# Mutating a minibinder against a Chitinolyticbacter response regulator

The target is a response regulator from Chitinolyticbacter, or possibly one domain of it.

Target sequence: MLTVLILEDHADLLECVAEELECLGHRPICSRTIDEARAQLAKHDDISVLITDLQLDGEMRGEAFALAAQAAHPGLRVVVTTGHSAEKLSEEGRRRFALLCKPYTFDALAQAIASPPPTPGMP

Starting binder: QRSASFFKYLTIARLAAEKFRERGDEKAKALLERLLRSFGDDAEEYLERLKKAKTAEELVEIINEYFFR

Here is the predicted structure of the unmutated complex.
Amino acid sequence: MLTVLILEDHADLLECVAEELECLGHRPICSRTIDEARAQLAKHDDISVLITDLQLDGEMRGEAFALAAQAAHPGLRVVVTTGHSAEKLSEEGRRRFALLCKPYTFDALAQAIASPPPTPGMP
Amino acid sequence: QRSASFFKYLTIARLAAEKFRERGDEKAKALLERLLRSFGDDAEEYLERLKKAKTAEELVEIINEYFFR
């Protein structure tokens, strides 16, 4: 069982992902804004995974938030979801985060939250 | 030329169809109907087809036809 914080500003997508995580035996914590996600990270010290959109409310704020979250919580694993290519992530973001491209499947989602960051074979 | 909202909607549609296939979840079908209805009048013919669909494959086909028309 993992405690997974989801940052998704679309309520229906957030609900879909949360319900699937529960079916997989995980504990979802839902947030629709960066402020809510930050508050949940401060409140719950057992959050092991953050799933965040790269683009929130029309702005590319997800990477900056994810980097700050990992800095404050060094064991936190991050999955970034996006309709864009990995080219929108900084070089650091590409090293630190798993990427989940839209439209994703439940299998891809499950693999992303269970897997470590990208393969160590990359120098 | 696809917006970020477009990719969110495609994701919702794919996930809802998977829920319908795996669990027979009528809530998943209702979600797709609500999604199409939110797009306005140009989705009406697709909404009527969605209401009649009985398989996840039909749901996916209808949604894809709408988004890629």

All structures and outcomes here are computed predictions, and none has been checked at the bench.

1. Flag on I12V: possibly no change in predicted affinity. In the binder's first helix, I12 rests against target H10 and L13. The shorter valine keeps L13 and trades H10 for D12, so the missing carbon seems to cost little. The starting design remains the parent sequence.

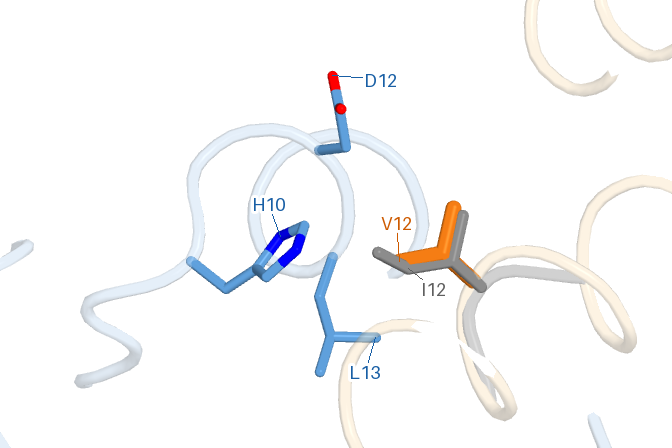
I12V, with the old side chain in gray, the new one in orange and target H10, D12 and L13 in blue. Dashes in these pictures mark polar contacts in a single prediction; some don't hold up in repeat predictions, and the text doesn't count them.

2. We try K27R, and modelled binding holds steady. On helix 2, K27 forms salt bridges with target E15 and E19, whereas the arginine only grazes E15. Those ion pairs apparently contribute little. The lysine stays.

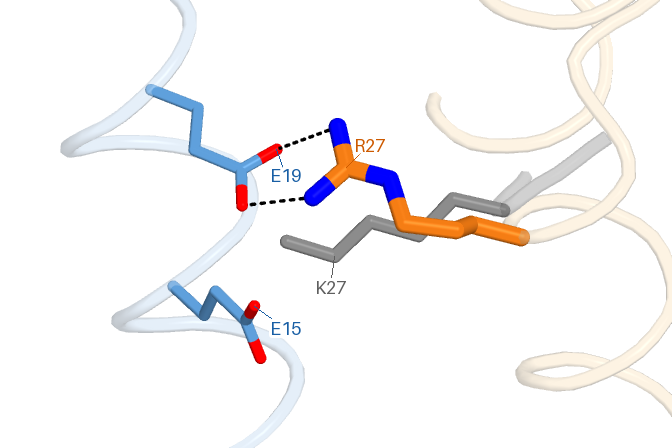
K27R beside target E15 and E19.

3. Our model suggests that L31F hinders recognition of the target. Either side chain lies against target D12, but with the ring in place, binder R34 loses its salt bridge to D12, and K27 loses its pairings too. The extra bulk may disturb how helix 2 meets the target, and L31 is retained.

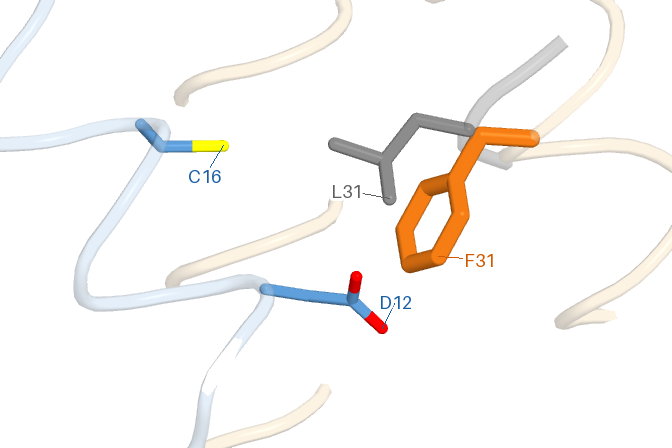
L31F with target D12 and C16.

4. Set against the parent sequence, the A4Q/R23P variant is predicted to bind less well. Where A4 only brushes target Q55, glutamine packs against Q55 and H84 and hydrogen-bonds to the histidine. Proline, meanwhile, removes the salt bridge from binder R23 to target E20 and may distort helix 1. It is the likelier culprit, but the effects cannot be separated, and neither mutation is kept.

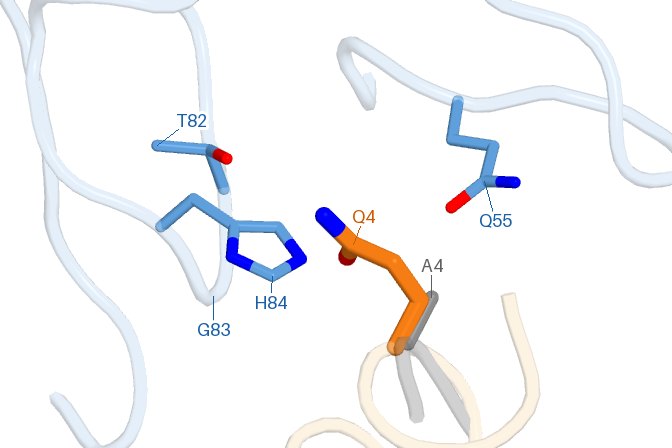
A4Q among target Q55, T82, G83 and H84.

5. Following A4I and L15R, the binder is expected to bind far less tightly. The model finds no reliable placement for it, so there are no new contacts to read. Binder L15 normally sits against target C16, T105 and F106, a largely nonpolar patch that probably accommodates a charge badly, though this pair alone cannot assign blame. Both mutations are dropped.

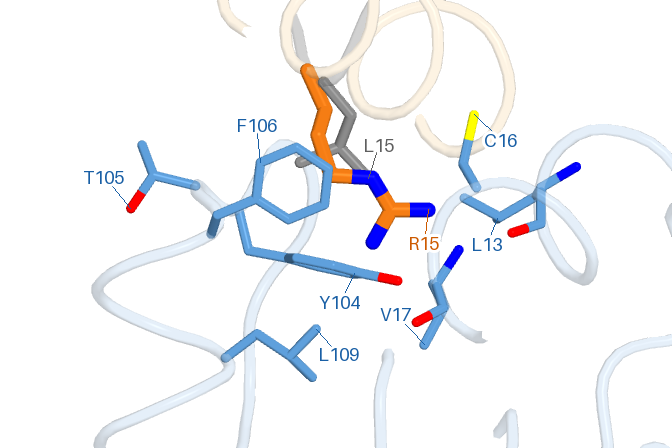
L15R laid onto the earlier design's pose, near target L13, C16, Y104 and F106.

6. Honestly, the I12M/R14N mutant looks like a step backward in the prediction. Methionine keeps target H10 and L13 and adds D12. Asparagine exchanges the arginine's packing along target P103 and T105 for a hydrogen bond to the Y104 backbone, and binder K19, K27 and L31 also shed contacts. Either mutation could be responsible, and the parent sequence stands.

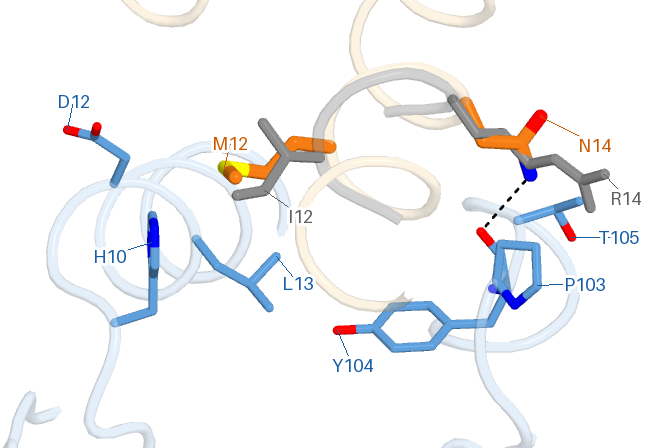
I12M and R14N with target H10, D12, L13, P103, Y104 and T105.

7. Flag on F7Y: a possible gain in predicted affinity. The ring, early in helix 1, still lies on target G83 and K102, and now also packs against H84 and hydrogen-bonds to it. Tyrosine plausibly suits this spot by preserving the flat aromatic face while adding a polar tip. Binder K27 loses its salt bridges, again suggesting they are dispensable. This variant becomes the parent sequence.

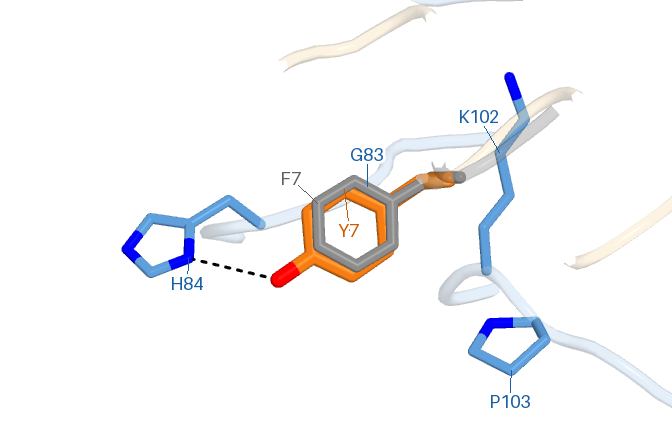
F7Y with target G83, H84, K102 and P103.

8. We try L10A, and binding drops, per the model. Alanine still touches target P103, but offers the proline ring much less nonpolar surface, which may explain the loss. The hydrogen bond from binder Y7 to target H84 also disappears. L10 stays.

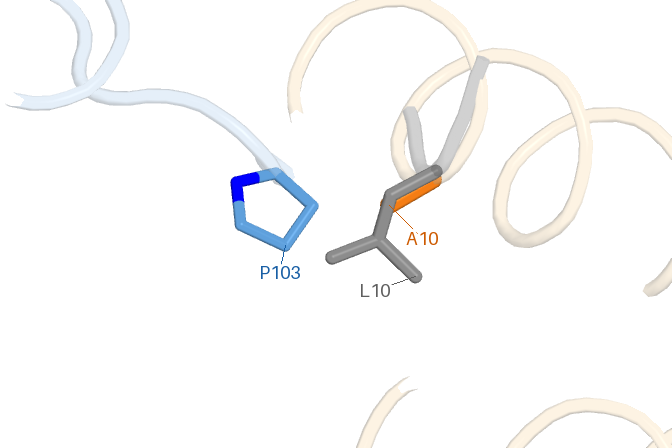
L10A next to target P103.

9. The model suggests that L31Y impairs recognition. Tyrosine keeps the leucine's contact with target D12 and adds a hydrogen bond, but binder R34 loses its salt bridge there and Y7 comes away from target H84. Both aromatics tried at position 31 cost the R34 pairing, which points to crowding around D12. Leucine is kept.

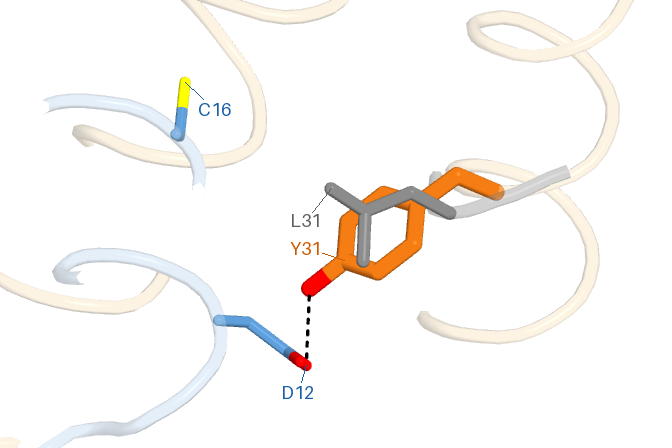
L31Y beside target D12 and C16.

10. Compared with the parent sequence, the Y7S variant has far inferior computed binding. Serine touches only target K102, giving up G83 and H84. A hydroxyl on so short a side chain apparently cannot stand in for the ring, and Y7 remains.

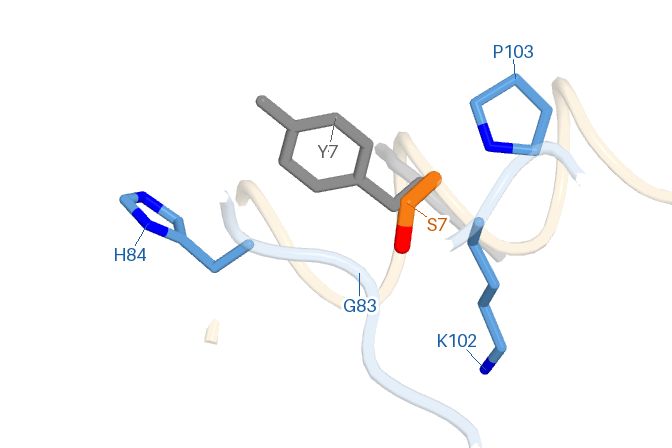
Y7S with target G83, H84, K102 and P103.

11. Following E22R, the binder is predicted to hold the target more tightly. Late in helix 1, E22 sits close to the like charge of target E20. Arginine turns that likely repulsion into a salt bridge and also leans on target F106. The gain comes despite binder Y7 losing its hydrogen bond to H84, so that bond seems inessential. E22R joins F7Y in the parent sequence.

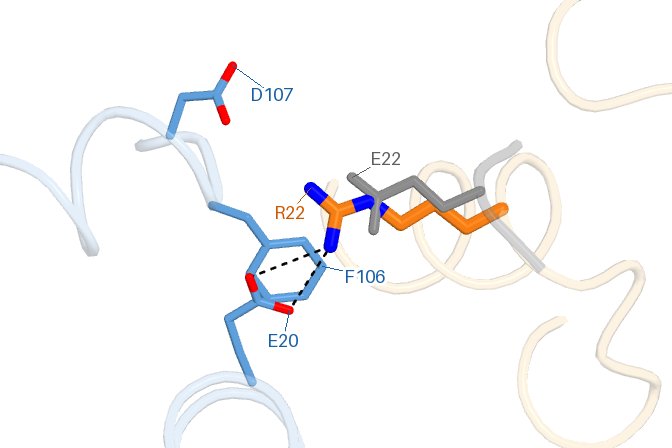
E22R with target E20, F106 and D107.

12. Frankly, the R69Q mutant looks like a wash in the model. This is the binder's last residue, and neither side chain makes lasting contact with the target. The mutation is not carried forward.

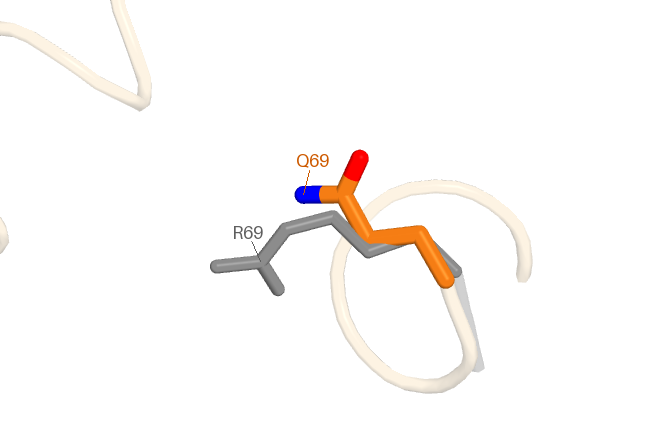
R69Q, with no target residue close enough to draw.

13. Flag on I12V with L32I: a possible affinity gain, as computed. In this parent sequence I12 touches target H10, D12 and L13, and valine swaps H10 for C16. Position 32, on helix 2, stays off the interface with either residue. Elsewhere, binder K8 picks up target L13, while E18 gains packing on target T105 and a hydrogen bond to the F106 backbone. Helix 1 may be seating better, but I12V alone is neutral in the starting background and L32I is never isolated, so neither can take the credit. Both enter the parent sequence.

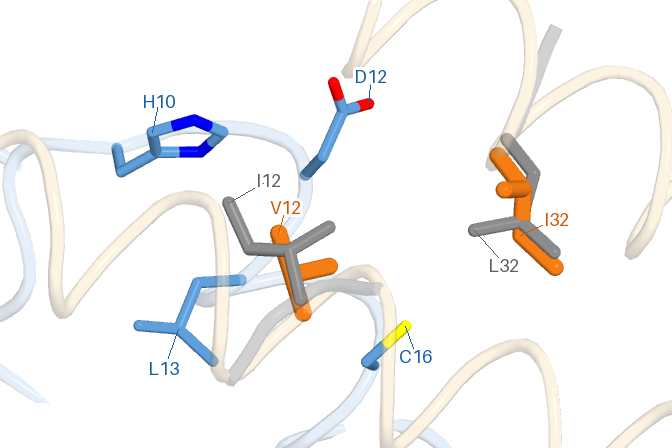
I12V and L32I, shown with target H10, D12, L13 and C16.

14. We try A4S, and predicted binding stays about level. Both small side chains rest on target Q55, and the hydroxyl finds no new partner on the target. Alanine is retained.

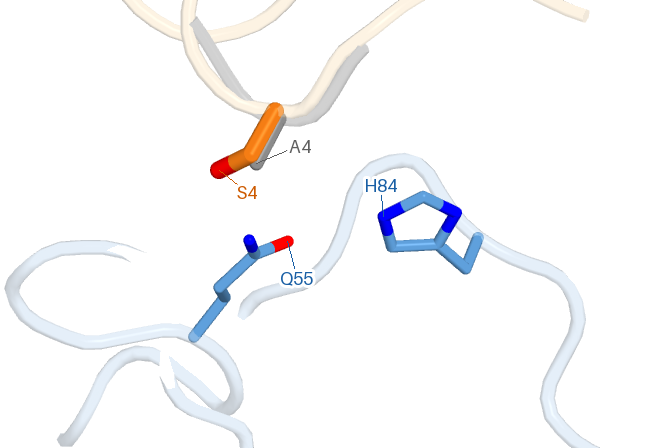
A4S near target Q55 and H84.

15. Our model suggests that K19Q has little effect on recognition. The binder's salt bridge to target E19 becomes a hydrogen bond, and packing against target F106 persists. A long polar side chain seems sufficient here, charged or not. The parent sequence keeps K19.

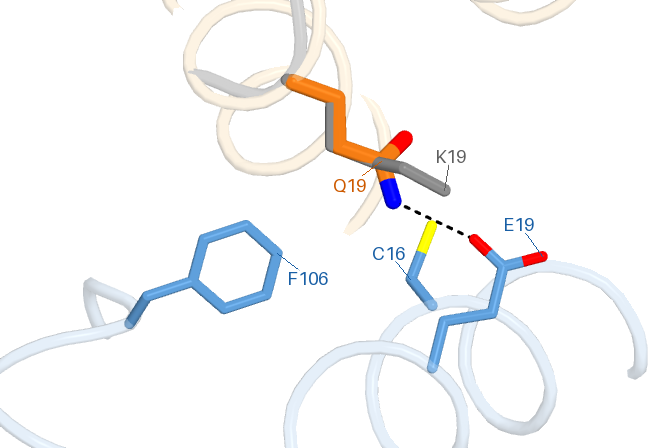
K19Q with target C16, E19 and F106.

16. Set against the parent sequence, the L35F variant is far inferior in modelled binding. L35, on helix 2, only skims target H10 and D12, and phenylalanine makes no consistent contact. Binder V12 loses target C16, but the contacts hardly explain so large a drop. The ring might upset the binder's own helix packing. L35 stays.

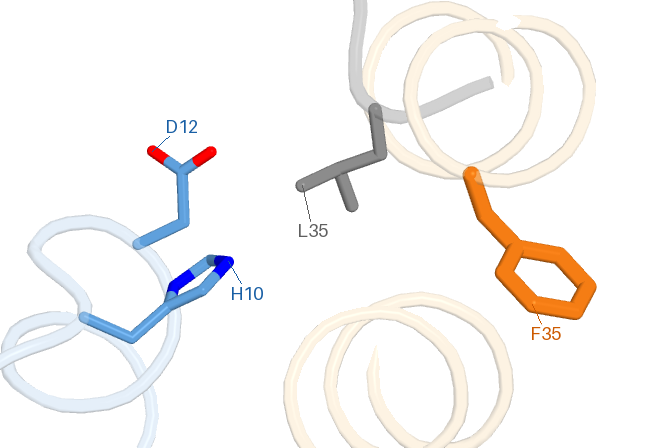
L35F with target H10 and D12.

17. Following Y7L, the binder is expected to bind much less tightly. Leucine touches the same target residues, G83 and K102, so the local partners do not account for it. Farther along the helix, binder E18 loses target T105 and its hydrogen bond to the F106 backbone. Perhaps a branched side chain seats the helix differently from a flat ring. Tyrosine is kept.

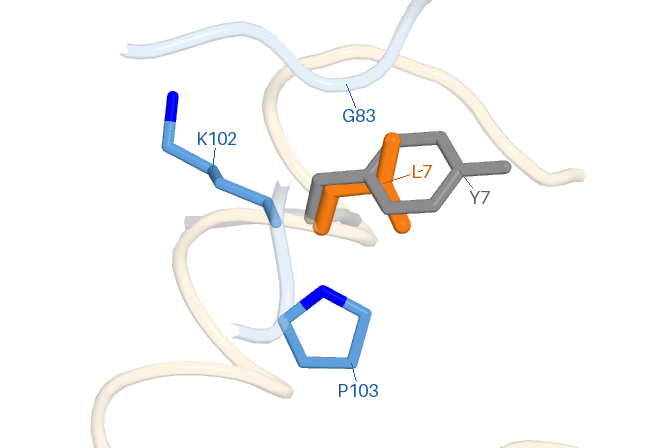
Y7L against target G83, K102 and P103.

18. Honestly, the L15Y mutant looks like a large step backward in the prediction. Tyrosine keeps the leucine's contacts with target Y104, T105 and F106 and also reaches L13 and C16. However, binder V12 loses C16, and E18 loses T105 and the backbone hydrogen bond. The ring is probably too large for this site and props the helix away. Leucine remains.

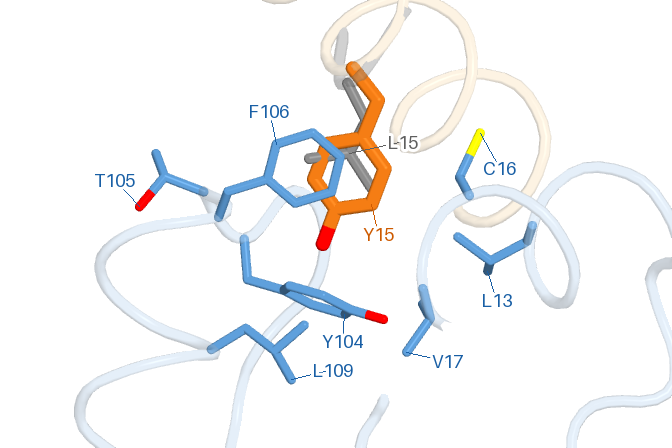
L15Y among target L13, C16, Y104, T105 and F106.

19. Flag on L15R, now alone: a possible large loss of predicted affinity. With arginine replacing the leucine that lies against target Y104, T105 and F106, the model again cannot place the binder with confidence. This mutation thus suffices for a loss like that of variant 5, probably because it forces a long, charged side chain into a snug nonpolar site. It is not kept.

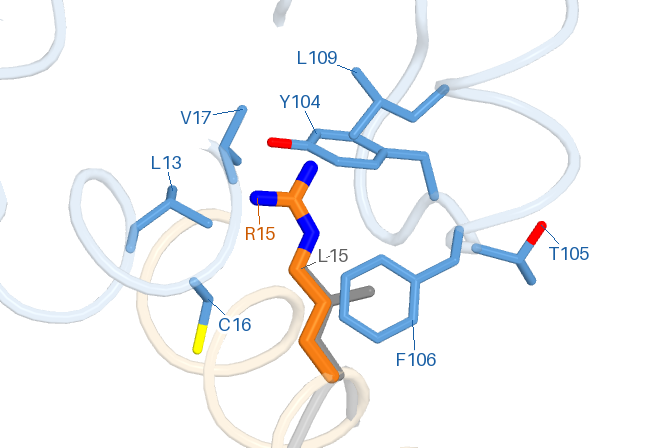
L15R superimposed on the earlier design's pose, with target L13, C16, V17, Y104, F106 and L109.

The best design overall is variant 13, carrying F7Y, I12V, E22R and L32I. It is predicted to be far better than the start, and its interface is modelled with confidence.

Final sequence: QRSASFYKYLTVARLAAEKFRRRGDEKAKALIERLLRSFGDDAEEYLERLKKAKTAEELVEIINEYFFR

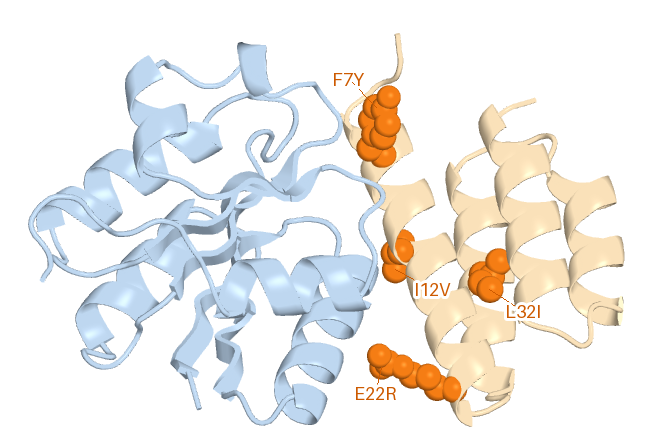
The final complex, with the target in pale blue, the binder in pale orange and side chains that differ from the start as orange spheres.

The predictions favor a binder that engages this target mainly through helix 1. Position 7 wants an aromatic ring over target G83 and K102, with tyrosine preferred to phenylalanine. Position 15 wants a moderately sized aliphatic residue, leucine here, against target Y104 to F106, and position 10 does better with leucine than alanine on P103. At position 22, arginine is favored over an acid facing target E20, and valine fits at 12, at least alongside I32.

In the final model, binder K8 also pairs with the target's acidic cluster of E8, D9 and D53, T11 lies on target P103 and Y104, E18 hydrogen-bonds to the target's F106 backbone, and R34 pairs with target D12. These binder positions are never mutated, so their importance is inferred from the structure. There is more latitude at 4, 19, 27 and 69, where modest substitutions change little.

The predictions argue against removing the ring at 7, putting a charge or a large ring at 15, or placing aromatics at 31 or 35 and, less certainly, against proline at 23. A new contact at the mutated residue can come at the expense of its neighbors, so the favored side chains appear to be those that let the whole helix sit well.